The target was a CHY-type domain-containing protein.

Target sequence: MTSSTEYMTPQPTTVQDVSSVIKIKGQLVDTHTRCSHYHTDVDVIAIKFLCCPTYYYYPCFKCHQESNNHEAKRYPISTTNEKAVLCGNCYHEMTIQEYLDCNYSCPACEHPFNPGCRNHYQLYFQ

Starting minibinder: GPSKTARMLRKMISAFYEQNVGNMSPRMKKFYALAYQIANQNPNITEKQFRKKAEKLAKEQASKFSKKDKDQVKQFFRYIFQ

Computed backbone of the complex, before any changes:
Amino acid sequence: MTSSTEYMTPQPTTVQDVSSVIKIKGQLVDTHTRCSHYHTDVDVIAIKFLCCPTYYYYPCFKCHQESNNHEAKRYPISTTNEKAVLCGNCYHEMTIQEYLDCNYSCPACEHPFNPGCRNHYQLYFQ
Amino acid sequence: GPSKTARMLRKMISAFYEQNVGNMSPRMKKFYALAYQIANQNPNITEKQFRKKAEKLAKEQASKFSKKDKDQVKQFFRYIFQ
Repeated sequence: MTSSTEYMTPQPTTVQDVSSVIKIKGQLVDTHTRCSHYHTDVDVIAIKFLCCPTYYYYPCFKCHQESNNHEAKRYPISTTNEKAVLCGNCYHEMTIQEYLDCNYSCPACEHPFNPGCRNHYQLYFQ
Repeated sequence: GPSKTARMLRKMISAFYEQNVGNMSPRMKKFYALAYQIANQNPNITEKQFRKKAEKLAKEQASKFSKKDKDQVKQFFRYIFQ
């Protein structure tokens, strides 16, 4: 499309991009968001960072740091309007609260999550 | 950087995804994300190579696909390669 046709369909000015394909950024070792840093059976969580577009998930903090040259900003734990956690087994997206309440397994596919990630959630949310 | 083909494939996959928003299962969300990742992780990929990898992906996921999912996969391949 040329620039003239782009102006005919105004884009929302918000950062809500719920229609975008899910993109995983990191050193992936499989199709279940396991990365070179964390790749046990239960390492299937990917997260968003506040400093990045809402369609990027990162398998871990180190994957974020390796993919970017900006300071990491974590989502506040009180965030309610963003699905900031992804189950890498089934690609179910969830809010932070849904993740914290999930009893250590995906609410959609029941695959277990690494308890260390849940028990140390302050490393990923502020 | 990525080739013109890899950039075009990523744009086409994103466009097809957007056309099917609201009519897409979780399994199809995963399929499109993985198909996009093929183009993103292989910056010199050809259309023929992409087709082979995307067809393999579809076969690996096929046992989880509903009839509607399978129809959407066919429409996807028609869109990308027509």

All structures and binding outcomes here came from computational predictions of the complex, not from measurements.

The first mutant carried A6V in the binder's helix 1 and N40E in helix 2, where neither original residue had a steady target contact. Predicted affinity increased greatly, and this became the incumbent. Glu40 formed a salt bridge with target Lys25, while binder Ser14 and Tyr36 reached target Asp17, and binder Glu18 met target Ser19. Val6 made no steady contact, so the charge pair was the likelier cause, though it was not tested alone.

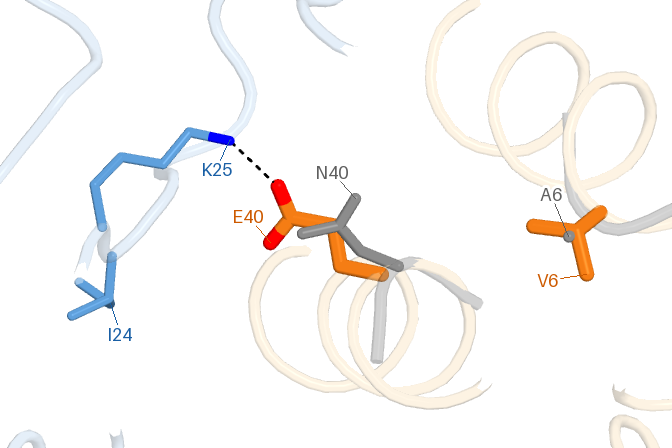
N40E and A6V with target Ile24 and Lys25, the old binder overlaid on the new pose (old side chains gray, new orange, target residues blue). Throughout, dashed lines are the polar contacts of just the one model drawn; only those that persist from model to model count as bonds in the text.

R7K and Y17I, both in helix 1, replaced an arginine with no regular partner and a tyrosine lying against target Ser20 and Val21. The modelled interface deteriorated sharply, leaving no reliable binding pose. The shorter, branched isoleucine may have failed to cover the surface under the flat ring.

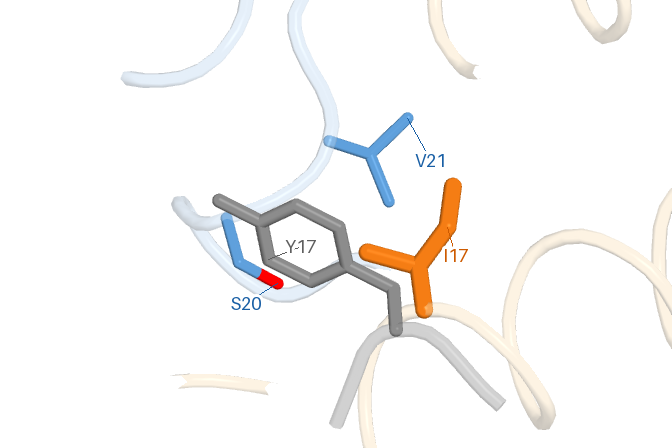
Y17I beside target Ser20 and Val21.

With R10Y and E40K, the binder gave up a helix 1 arginine that grazed target Asp17 and the glutamate paired with target Lys25. This mutant was expected to be a much weaker binder and could not be placed with confidence. Lysine facing lysine probably turned attraction into repulsion.

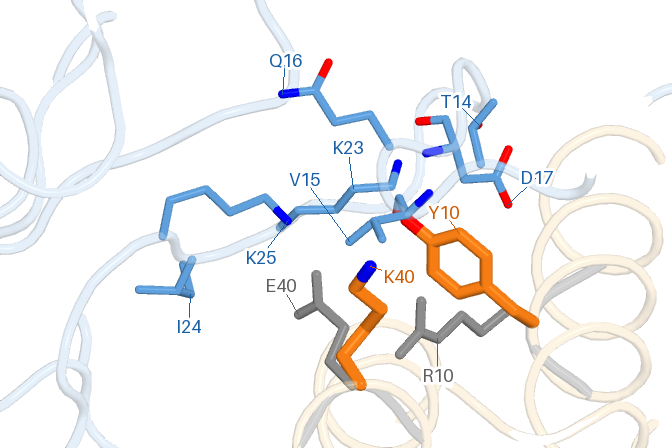
E40K and R10Y on the earlier pose, with target Asp17, Lys23 and Lys25.

R7A and Y17Q again changed the unpartnered Arg7 and the ring resting on target Ser20 and Val21. Predicted affinity decreased steeply, and the binder's position became uncertain. Glutamine can hydrogen-bond, but it lacks the broad aromatic face that this patch seemed to prefer.

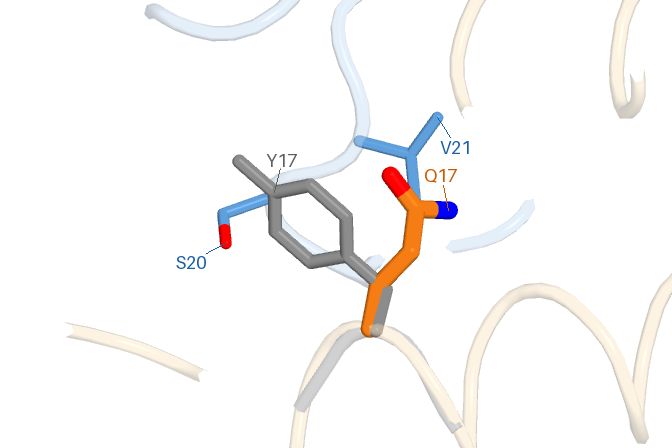
Y17Q on the earlier pose, near target Ser20 and Val21.

Next came S14L and Y36H. In helix 1, Ser14 had hydrogen-bonded to target Asp17 and Ser19, while Tyr36 in helix 2 had lain across target Asp17, Val21 and Lys23. The pair was predicted to impair binding. In a shifted pose, Leu14 touched target Val21, His36 only brushed Val21 and Lys23, and binder Glu18 lost target Ser19 and Ser20. New hydrogen bonds from binder Arg27 and Lys30 apparently could not offset the missing hydroxyl and smaller ring.

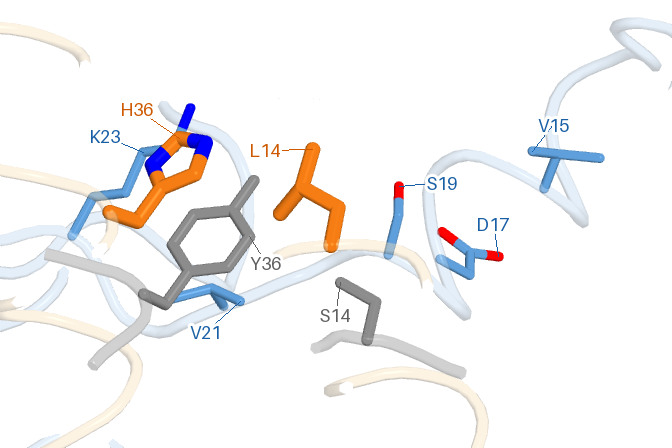
S14L and Y36H with target Asp17, Ser19, Val21 and Lys23.

S14K and E40Y replaced the serine bonded to target Asp17 and Ser19, along with the partner of target Lys25. The result was expected to be a far weaker binder, with no dependable pose. Tyrosine cannot supply the negative charge, and lysine may have been too long for serine's close hydrogen bonds.

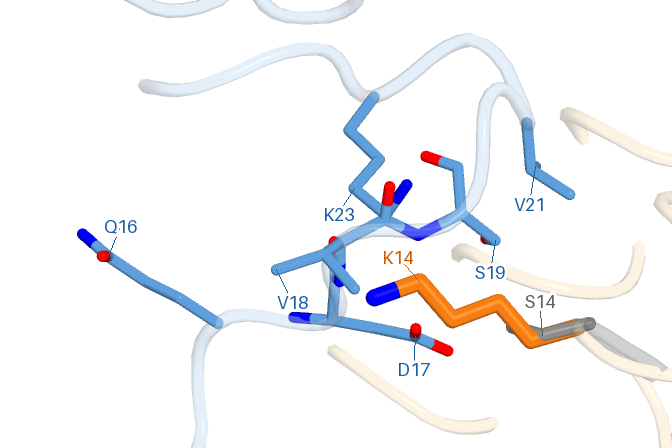
S14K on the earlier pose, among target Asp17, Ser19 and Val21.

Another mutant combined R7Q, at a position without steady contacts, with Y17E, over target Ser20 and Val21. Predicted affinity decreased. Glu17 still touched both residues and hydrogen-bonded to Ser20, but binder Glu18 lost its bonds to that serine, and binder Ser14 its bond to target Asp17. The adjacent glutamates may have competed for one partner. The contacts did not explain why this mutant fared less badly than those with isoleucine or glutamine here.

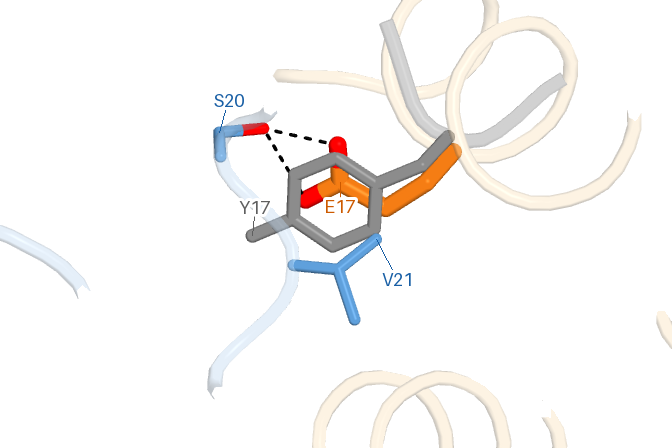
Y17E with target Ser20 and Val21.

R10W and A33Q altered the arginine skimming target Asp17 and a helix 2 alanine nestled against target Ile22 and Tyr91. Together they were predicted to impair binding severely, and no convincing complex emerged. A space suited to a methyl group probably could not take glutamine.

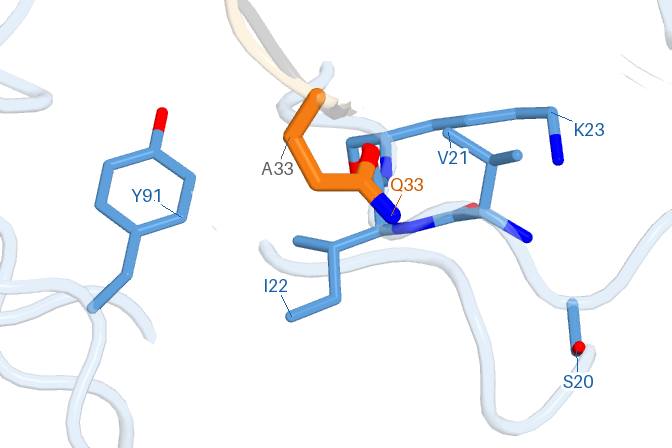
A33Q on the earlier pose, facing target Ile22 and Tyr91.

R10L removed the same glancing contact with target Asp17, while L34I changed a helix 2 leucine resting on target Thr31. The modelled interface improved, and both substitutions entered the incumbent. Leu10 had no steady contact, whereas Ile34 reached target Tyr91 as well as Thr31. That extra packing may have helped, but the benefit could also have come from position 10.

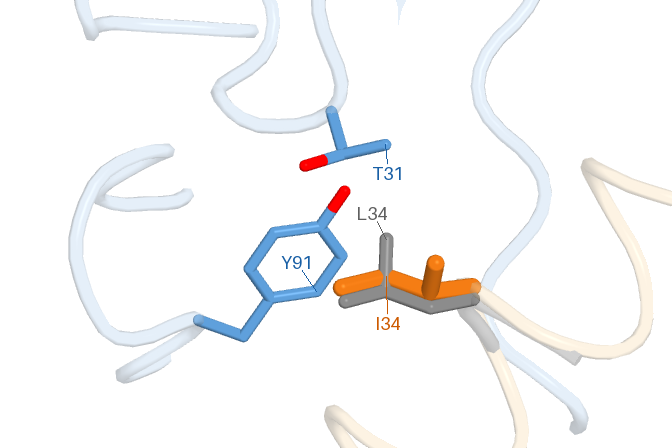
L34I beside target Thr31 and Tyr91.

E18L and I34E followed. Glu18 in helix 1 had touched target Ser19 and hydrogen-bonded to the side chain and backbone of Ser20, and Ile34 had leaned on target Thr31 and Tyr91. A large decrease in predicted affinity came with an unresolved pose. Leucine's side chain cannot make those bonds, and a carboxylate was probably costly to bury against the target's ring.

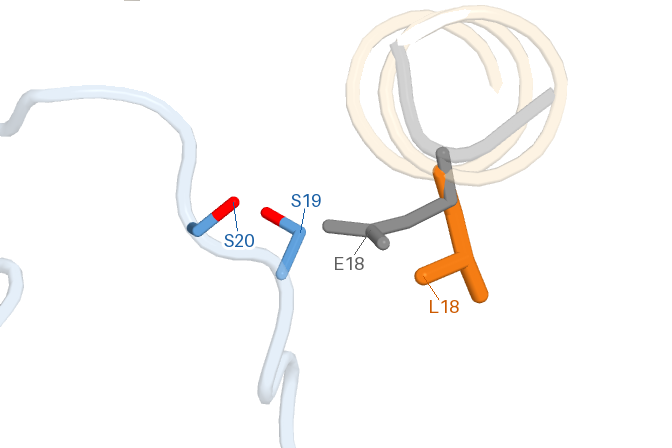
E18L on the earlier pose, near target Ser19 and Ser20.

I34Y and Q41H put rings in place of the isoleucine on target Thr31 and Tyr91 and a helix 2 glutamine just within reach of target Leu28. The modelled interface deteriorated badly, and the binder had no clear placement. Tyrosine may have been too bulky for position 34.

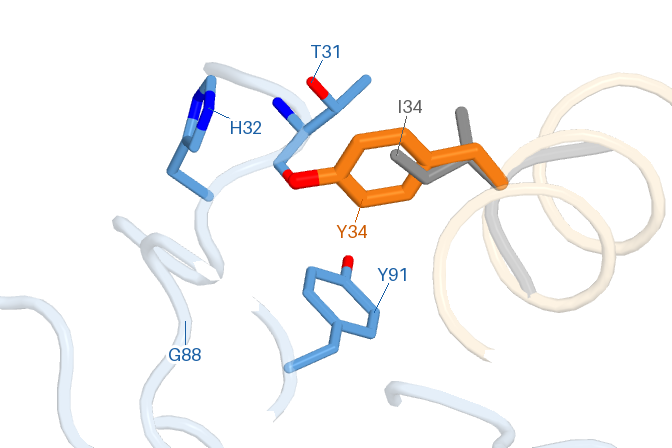
I34Y on the earlier pose, with target Thr31, His32 and Tyr91.

K30F and Y36N both lay in helix 2. Lys30 had hydrogen-bonded to the backbone of target Asn89 and touched Cys90 and Tyr91, while Tyr36 had bonded to target Asp17 and covered Val21 and Lys23. This mutant was expected to be a weaker binder. The pose moved, setting Phe30 against target Thr31, His32 and Tyr91 and leaving Asn36 with only Val21. Binder Lys29 gained a salt bridge to target Glu93, but the lost hydrogen bonds, including those of binder Ser14 and Glu18 to target Ser19 and Ser20, likely mattered more.

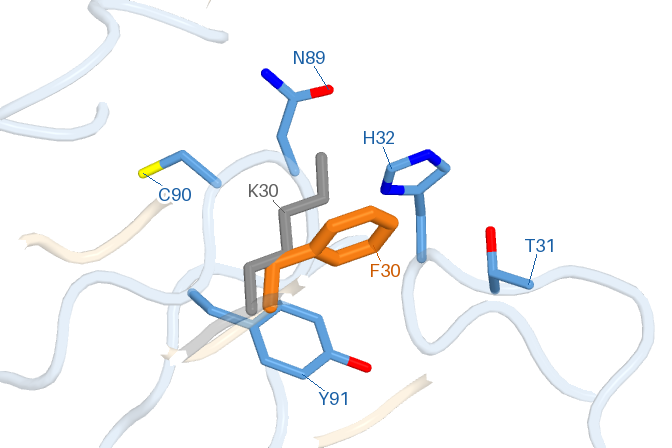
K30F among target Thr31, His32, Asn89 and Tyr91.

E18S shortened the glutamate bonded to target Ser20, and A33I enlarged the alanine against target Ile22 and Tyr91. Predicted affinity decreased greatly, with no trustworthy pose. Although hydrophobic, isoleucine probably crowded the site, and serine may have fallen short of the target loop.

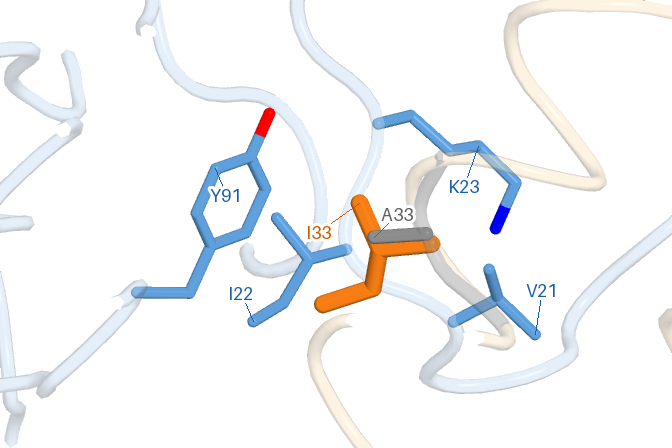
A33I on the earlier pose, facing target Ile22 and Tyr91.

Y36Q and E40R exchanged the ring spanning target Asp17, Val21 and Lys23 and the acid paired with target Lys25. These substitutions were predicted to impair binding heavily, and the complex was poorly defined. Lost aromatic packing and a positive charge near two target lysines were both plausible causes.

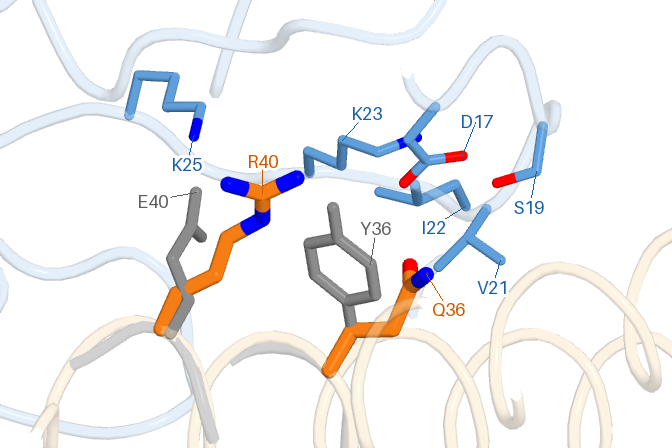
Y36Q and E40R on the earlier pose, with target Asp17, Val21, Lys23 and Lys25.

K29Q and Q41V changed helix 2 residues that only lightly touched target Glu93 and Leu28, respectively. The mutant was expected to be a much weaker binder and lacked a settled pose. Such faint contacts did not explain the drop, though lost charge attraction or valine's poor fit in helices might have contributed.

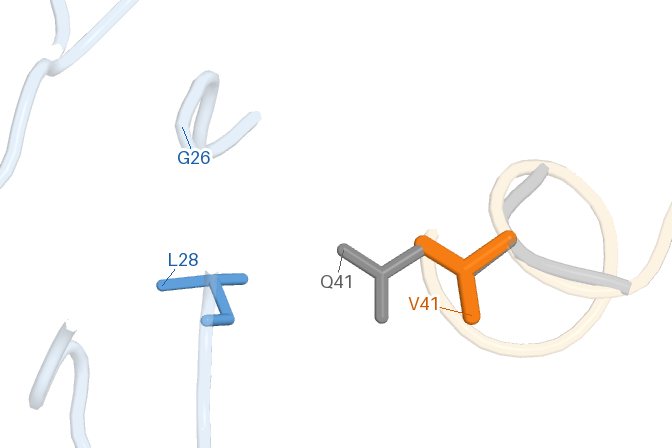
Q41V on the earlier pose, near target Gly26 and Leu28.

A33W and Q37E replaced the alanine on target Ile22 and Tyr91 and, one turn along, a glutamine against target Leu28. The modelled interface deteriorated drastically, leaving no credible arrangement. As with glutamine and isoleucine, excess bulk at position 33 was the likely problem, although each came with a second substitution.

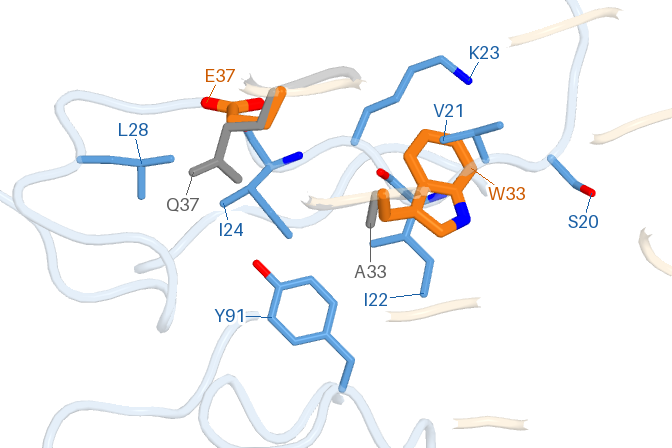
Q37E and A33W on the earlier pose, with target Ile22, Leu28 and Tyr91.

K30E reversed the charge of the lysine bonded to the backbone of target Asn89, and E40A removed the partner of target Lys25. Predicted affinity decreased sharply, and the pose was left in doubt. Glutamate cannot donate a hydrogen bond to a backbone carbonyl, so polar anchors at both sites were probably lost.

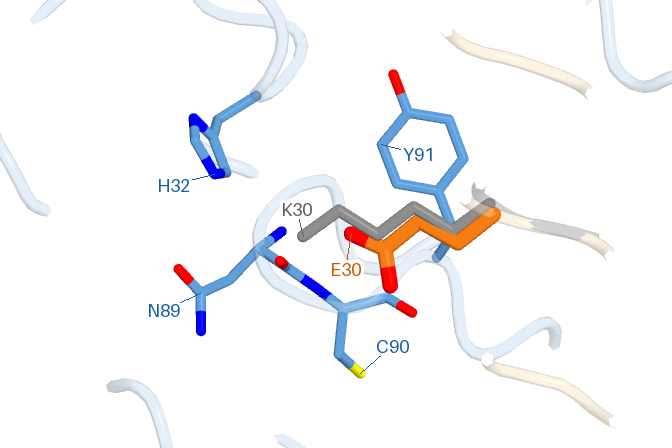
K30E on the earlier pose, among target His32, Asn89, Cys90 and Tyr91.

Y32V trimmed a helix 2 tyrosine that grazed target Val21, and I34L restored leucine where isoleucine had touched target Thr31 and Tyr91. The pair was expected to enhance affinity and was kept. Val32 still only brushed Val21, and Leu34 retained just Thr31. The binder shifted, however, bringing its Pro26 onto target His92 and its Arg27 to target Asn89 and Cys90, while its Lys30 left Cys90 and its Gln37 left target Leu28. The gain may have come from this repositioning, with neither substitution isolated as its cause.

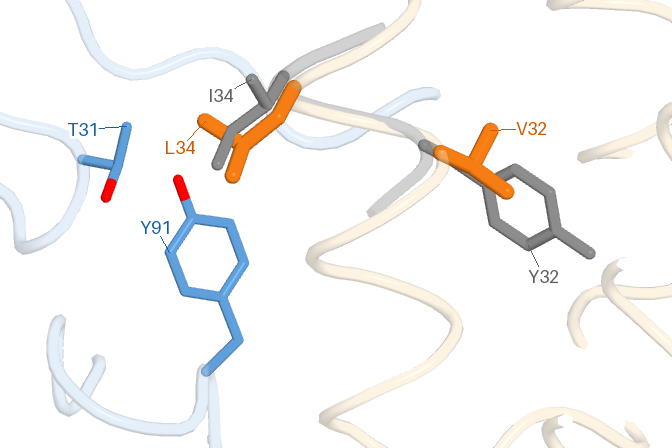
I34L and Y32V with target Thr31 and Tyr91, the old binder overlaid on the new pose.

That mutant was the best overall. It differed from the start by A6V, R10L, Y32V and N40E, and was expected to be a far stronger binder.

Final sequence: GPSKTVRMLLKMISAFYEQNVGNMSPRMKKFVALAYQIAEQNPNITEKQFRKKAEKLAKEQASKFSKKDKDQVKQFFRYIFQ

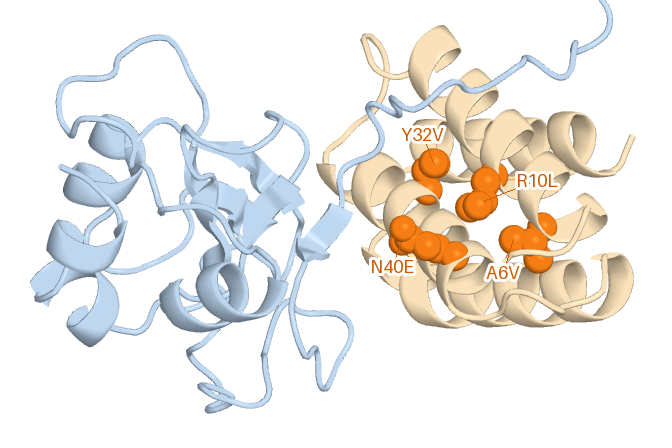
The final complex, with the target pale blue, the binder pale orange and side chains that differ from the start as orange spheres.

Against this target, the predictions favored an interface carried mainly by the binder's helix 2. That meant a tiny Ala33 against target Ile22 and Tyr91, an aliphatic leucine or isoleucine at 34 on target Thr31, and an aromatic Tyr36 over target Val21 and Lys23. Basic side chains suited the early part of the helix: in the final model, binder Lys29 paired with target Glu93, and binder Arg27 and Lys30 hydrogen-bonded to the target backbone around Asn89. On helix 1, the predictions favored a small polar Ser14 and an aromatic Tyr17 along the target's Ser19 to Val21 loop.

Glutamates at binder positions 18 and 40 also seemed worth keeping, though neither was among the final model's steady contacts. The changes to avoid, all inferred from paired substitutions, were bulk at 33, an acid or a large ring at 34, a positive charge at 40, and loss of Lys29, Lys30 or the tyrosines at 17 and 36.